The target was CueO, a bacterial blue copper oxidase.

Target sequence: MPALPVARRRTLTLTGDISGASGAGVRFFIDGKLFDADRIDTEVEAGTVEEWRFVNVTDVFQHPMHIHVNPFQVIDVKGIPPGDTTWQTDPDIWWDTFRVPPNGEFTLRTYFRPDAPGKTVYHCHILPHEDNGMMGNLLINPPPGTPGNPSRAGGAAR

The starting design, a 72-residue minibinder: QEVTAEPDKPNQVVARYKGRNYLIKFNADDLGVDSPEKTFIAKNSSGTVKAEVRLISGPDELGWYEWRVKFQ

The site lay across several target strands and their adjoining loops. At one end, binder D8 formed a salt bridge with target R8, binder K9 formed another with target D31, and binder E6 hydrogen-bonded to target T11. In the middle, binder V14 rested against a nonpolar patch made by target V55 and V57. At the other end, binder R16 and N21 hydrogen-bonded to the target loop carrying N103, while binder R20 paired with target D59. All structures and binding effects here were computed, not measured, and may be mistaken.

The first mutant, E6→R, left predicted binding about where it was. The glutamate, on the binder's first strand, had leaned on target T11 and hydrogen-bonded to it, whereas the arginine only grazed target T11 and R53. Binder D8 picked up hydrogen bonds to target T11, which may have offset the loss. The starting design remained the running best.

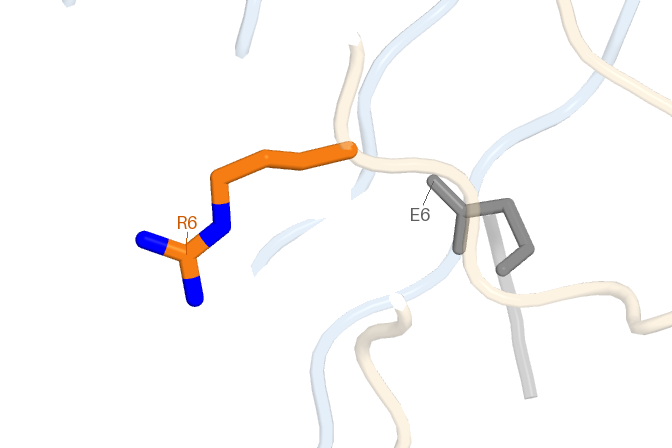
E6→R, with the old binder laid onto the new pose, the old side chain gray and the new one orange; target residues, blue in close-ups, are too distant to appear here. Throughout, dashed lines are the polar contacts of just the one model drawn; the text goes by what most predictions agree on, which may be fewer bonds.

P7→T + N21→L was favored by the calculation. On the binder's third strand, N21 had hydrogen-bonded to the backbone of target N56, N103 and G104. Leucine gave up those side-chain bonds but lay against target V57, N103 and G104, and its backbone kept the bond to N103. A nonpolar side chain plausibly suited this spot beside a valine, since it costs less to remove from water than an amide. Binder T7 only brushed target T11, though neither swap was tested alone. Both were carried forward.

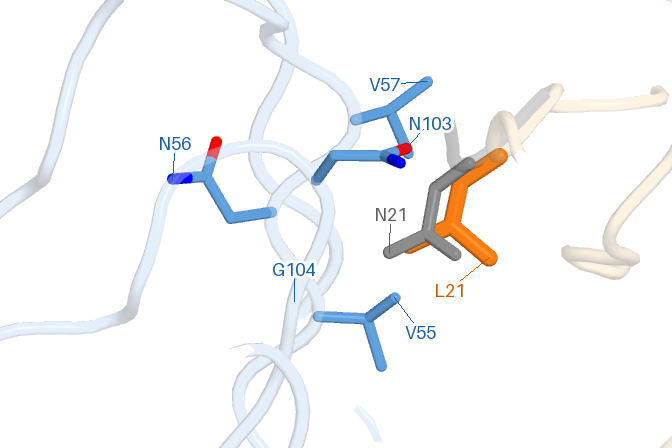
N21→L beside target V55, N56, V57, N103 and G104.

Predicted binding was far weaker for D8→L + S46→N + G63→E. Among these binder loop residues, D8 had touched target R10 and hydrogen-bonded to the backbone of T11, S46 had bonded to target D59, and G63 had skimmed target R8. The mutant could not be placed reliably on the target, so there were no new contacts to interpret. Leucine cannot make aspartate's side-chain hydrogen bonds, but any of the swaps could have been responsible.

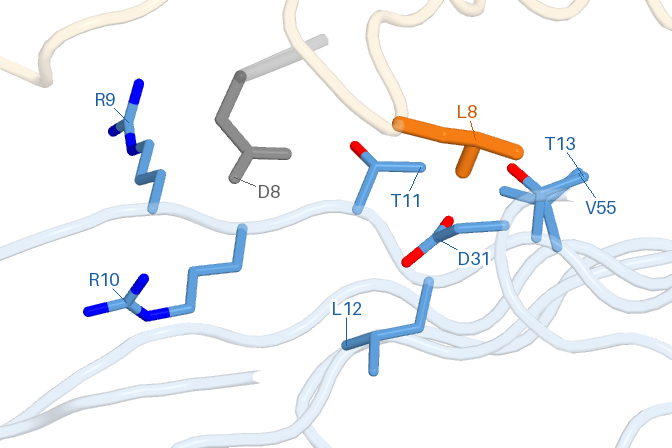
D8→L, with the mutant laid onto the earlier design's pose, near target R9, R10, T11 and D31.

The calculation strongly disfavored D8→L + Q12→P. Besides removing the same aspartate, this mutant replaced a second-strand glutamine that had hydrogen-bonded to target D31. Proline lacks a backbone amide hydrogen and often disrupts strands, so the binder's fold may have suffered too. No dependable arrangement of the complex emerged.

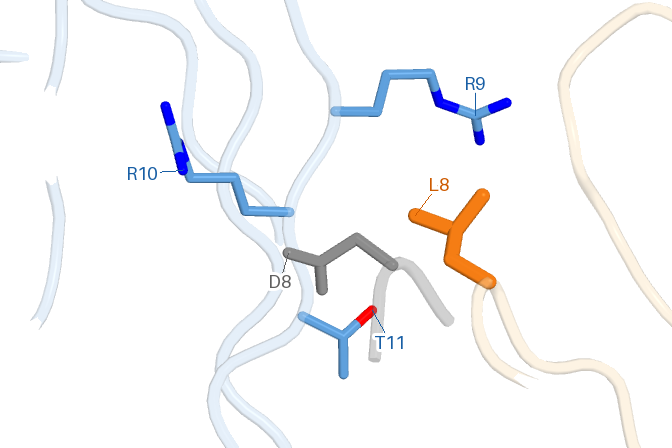
D8→L beside target R9, R10 and T11.

With L21→V, predicted binding was weaker. Valine still met target V57 and N103 and kept the backbone bond, but it no longer reached target G104. Nearby, binder G19 lost its backbone bond to target N103. Because this swap came alone, it suggested that being nonpolar was not enough at this position and that leucine's extra reach mattered. Leucine stayed.

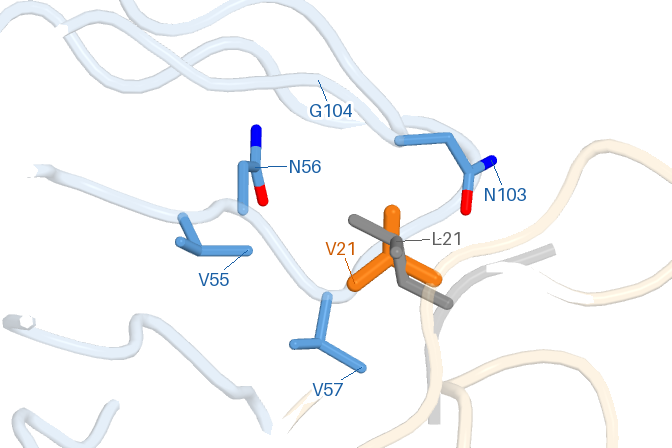
L21→V among target V55, N56, V57, N103 and G104.

V14→A strengthened predicted binding. The valine, on the binder's second strand, had pressed against target T13, V55 and V57, while alanine made only faint contact with T13 and V55. In exchange, binder L21 reached target V55 and binder Q12 gained a hydrogen bond to the backbone of target D31. The smaller side chain probably let its neighbors settle more closely, which shows why a residue should be judged with its surroundings. This mutant became the running best.

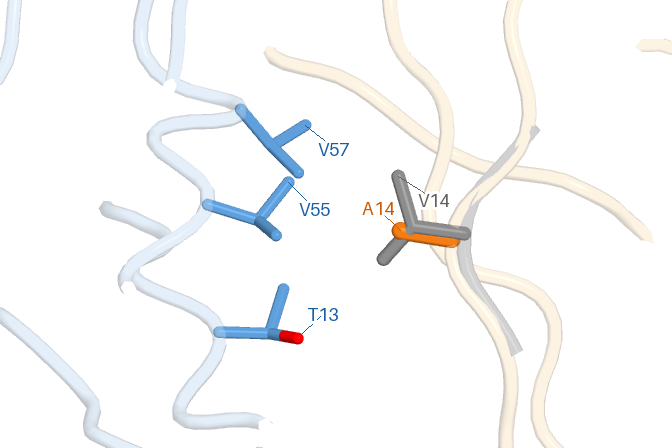
V14→A facing target T13, V55 and V57.

Q12→R + W64→F was heavily disfavored. Arginine kept the hydrogen bond to the backbone of target D31 but lost glutamine's snug contact with that residue. On the binder's sixth strand, tryptophan had covered target R9, R10 and T11, and phenylalanine covered only the arginines. These modest changes did not readily explain so large a drop, and the swaps could not be judged separately.

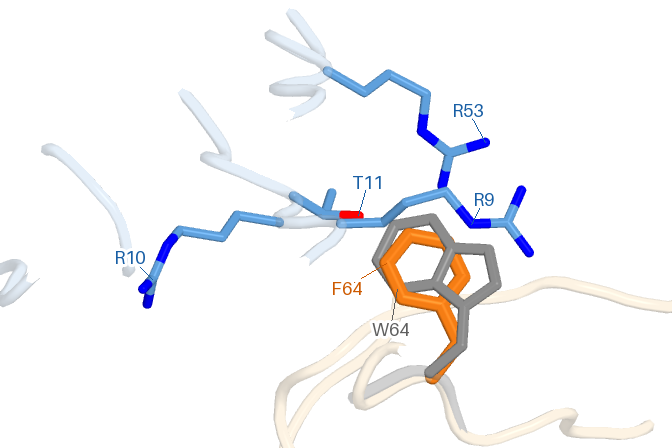
W64→F near target R9, R10, T11 and R53.

For A14→Y + R16→K + L21→F, predicted binding fell sharply. Locally, little seemed amiss: lysine kept the bond to the backbone of target N103, phenylalanine kept leucine's partners, and tyrosine met target T11 and V55 while hydrogen-bonding to R53. Elsewhere, however, binder E6 lost its backbone bond to target R53, and binder Q12 lost its hold on target D31. The added aromatic bulk may have propped the surfaces apart.

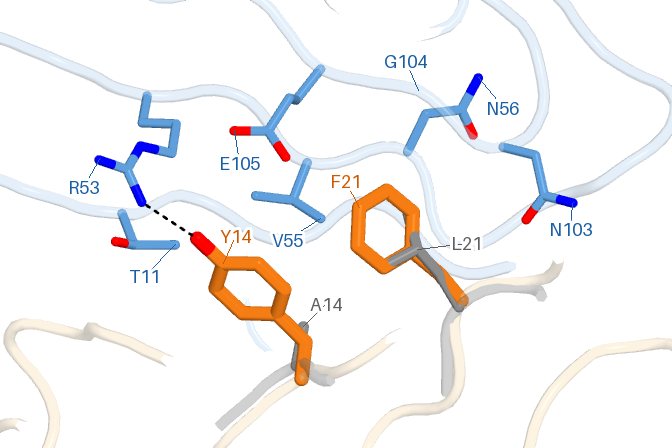
L21→F and A14→Y with target T11, R53, V55, N103 and G104.

D8→A + A14→L gave much weaker predicted binding. In the running best, binder D8 formed a salt bridge with target R8, lay against R10 and bonded to the backbone of T11. Alanine removed that carboxylate, while leucine restored bulk where trimming had helped. Either could have hurt, but the modelled complex was too uncertain to show how.

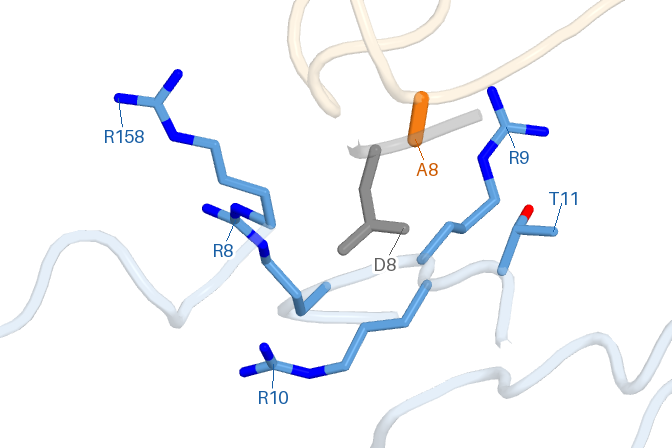
D8→A near target R8, R9, R10 and T11.

R16→T + R20→A was strongly disfavored by the calculation. Binder R16 had reached the backbone of target N103, and threonine made no lasting contact. Binder R20, on the third strand, had formed a salt bridge with target D59, whereas alanine merely brushed target N103. Binder Q12 also lost its bond to the backbone of target D31. Long, positive side chains seemed to suit the N103 and D59 loops, although the share owed to each was unknown.

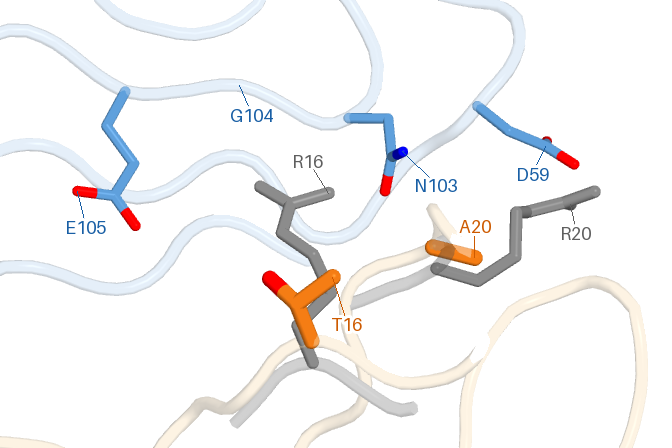
R20→A and R16→T beside target D59, N103, G104 and E105.

Predicted binding dropped steeply with K9→R + R16→I + R20→N. Binder K9 had linked the backbone of target T11 with the acidic side chain of target D31. Arginine preserved that positive charge, but the other swaps removed the charges facing target N103 and D59. With no trustworthy placement of the mutant, blaming the lost arginines was only an inference, though one consistent with the previous result.

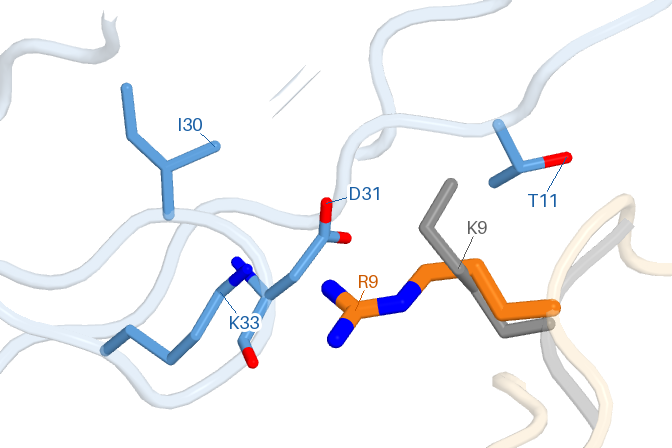
K9→R, with the mutant laid onto the earlier design's pose, near target T11, I30, D31 and K33.

The calculation favored K25→Q. On the binder's third strand, lysine had just grazed target G32, and glutamine lightly touched both target D31 and G32. Binder S46 meanwhile lost its hydrogen bond to target D59, so the contacts offered no clear reason for the gain. Perhaps a neutral amide was easier to accommodate at the rim than a charge without a target partner. The swap joined the running best.

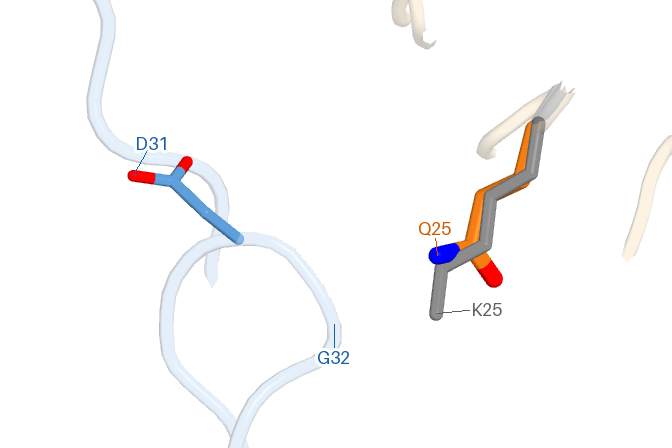
K25→Q next to target D31 and G32.

D8→N + L62→D + W64→Y made predicted binding far weaker. Asparagine kept the contacts with target R10 and T11 but lost the salt bridge to R8. Binder L62, in a loop, had rested against target A7 and R9 and used its backbone to bond to R8 and R9; aspartate traded all this for a salt bridge to R9. Tyrosine added hydrogen bonds to target R10 and T11. The new polar contacts apparently did not repay the losses, perhaps because water competes well for exposed polar groups.

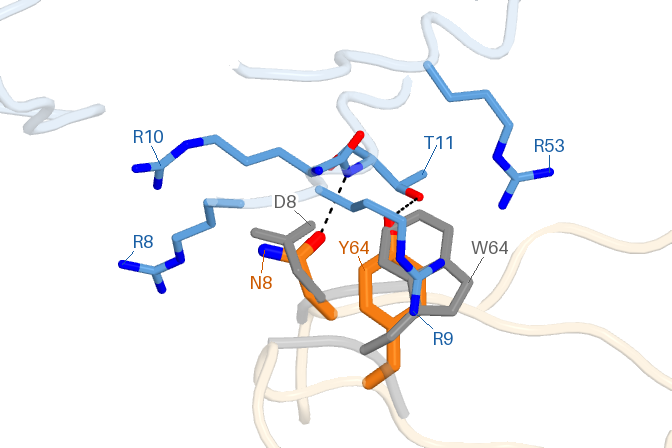
W64→Y and D8→N with target R8, R9, R10, T11 and R53.

G32→S in the binder made no appreciable difference to predicted binding. Neither glycine nor serine at this loop position kept contact with the target, and the swap was not retained.

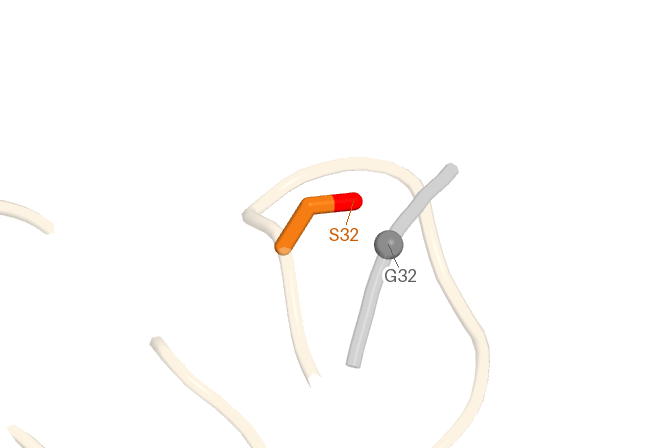
Binder G32→S, with no target residue near enough to draw.

Predicted binding was stronger with E6→Y + I56→L + W67→Y. Binder position 6 bonded to target R53 through its backbone both before and after. Binder positions 56 and 67, on the fifth and sixth strands, had no persistent target contact in either form. The contacts therefore left the gain unexplained, and no single swap could take credit. All three were carried forward.

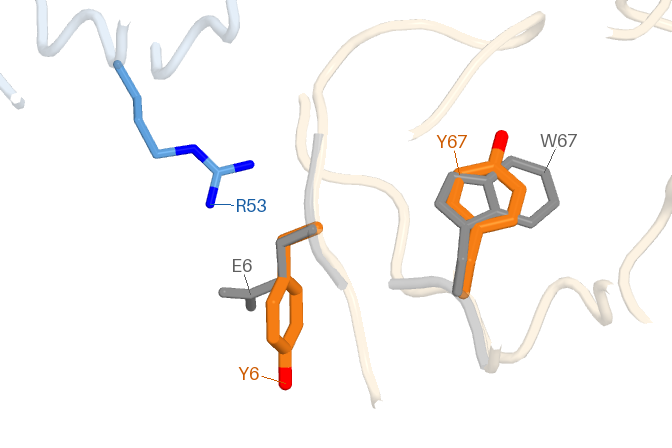
E6→Y and W67→Y, shown with target R53.

The calculation was essentially indifferent to K43→S. Lysine and serine on the binder's fourth strand each only skimmed target V57, so there was probably little to gain or lose. The running best kept its lysine.

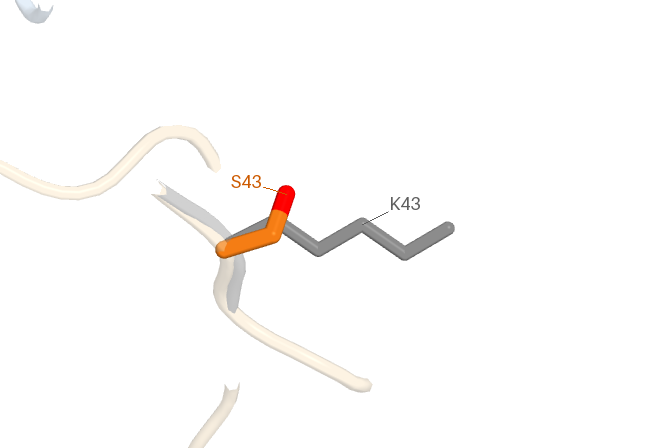
K43→S, with no target residue within drawing distance.

S35→K + E66→K left predicted binding roughly unchanged. These loop and sixth-strand positions did not engage the target before or after, and making them positive brought no evident benefit. Neither swap was kept.

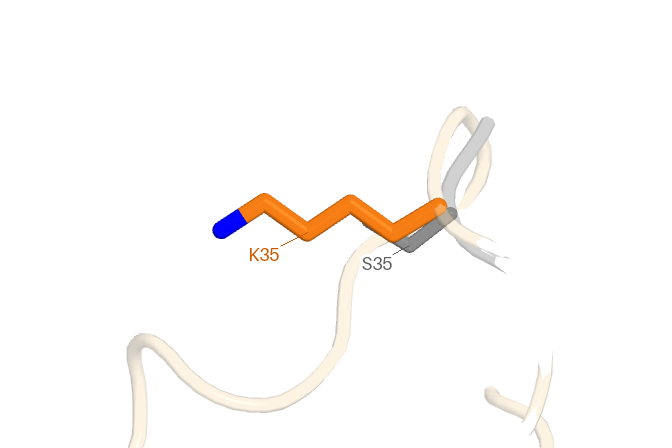
S35→K, with no target residue close enough to show.

D30→E + W64→A was favored by the calculation. Binder position 30, in a loop, had no stable target contact either way. Alanine gave up all of tryptophan's contacts with target R9, R10 and T11, while binder L62 gained close contact with target R8. Removing the large ring may have let that loop seat better, although the accompanying swap prevented a firm assignment. Both entered the running best.

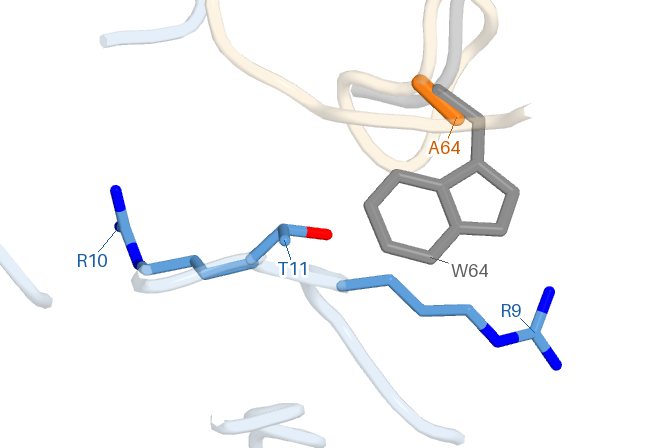
W64→A opposite target R9, R10 and T11.

With D8→A + Y22→K, predicted binding was much weaker. Alanine lay against target R9 and R10 and bonded to T11 through its backbone, but the salt bridge to target R8 was gone. Binder K9 lost its bond to target T11, and binder Q12 let go of target D31. Binder position 22 only grazed target V57 in either form. The missing aspartate was a plausible cause, though lysine might also have disturbed the binder's third strand.

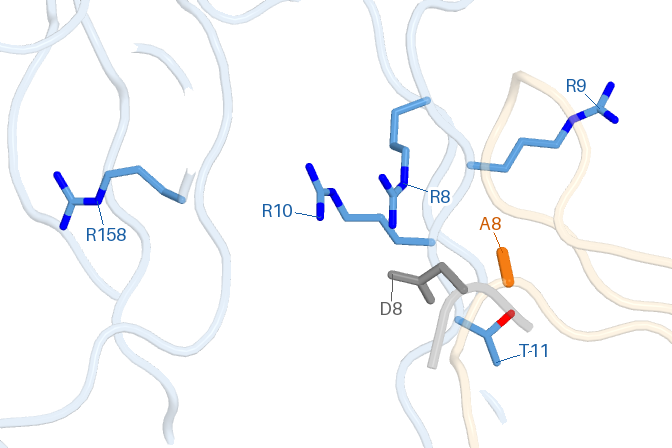
D8→A alongside target R8, R9, R10 and T11.

The overall best design thus carried E6→Y + P7→T + V14→A + N21→L + K25→Q + D30→E + I56→L + W64→A + W67→Y. Its predicted binding was far stronger than that of the starting design, and its interface was modelled with confidence.

Final sequence: QEVTAYTDKPNQVAARYKGRLYLIQFNADELGVDSPEKTFIAKNSSGTVKAEVRLLSGPDELGAYEYRVKFQ

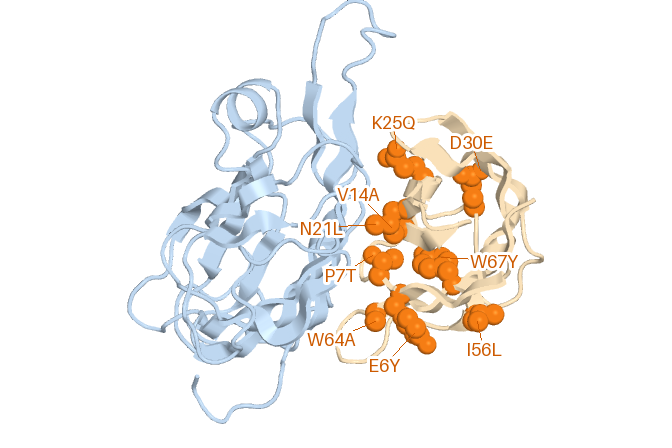
The whole final complex, with the target pale blue, the binder pale orange and the side chains that differ from the start as orange spheres.

The predictions favored a closely fitted nonpolar center flanked by complementary charges. In the center, binder L21 covered target V55, V57, N103 and G104, binder L23 met target T13 and T15, and position 14 stayed small. Single swaps supported leucine over valine at 21, alanine over valine at 14, and glutamine over lysine at 25. On one flank, the favored design kept acidic D8 for target R8 and T11, basic K9 and polar Q12 for target D31, and nonpolar L62 along target A7 to R9. On the other, it kept long, basic R16 and R20 for target N103 and D59.

The calculation disfavored every mutant that removed the charge at binder position 8 or 20, replaced Q12 or L62, or put a bulky residue at 14, although those swaps always came with others. Nor did it reward contact for its own sake: designs with alanine at binder positions 14 and 64 gave up direct contacts, their neighbors gained some, and predicted binding was stronger.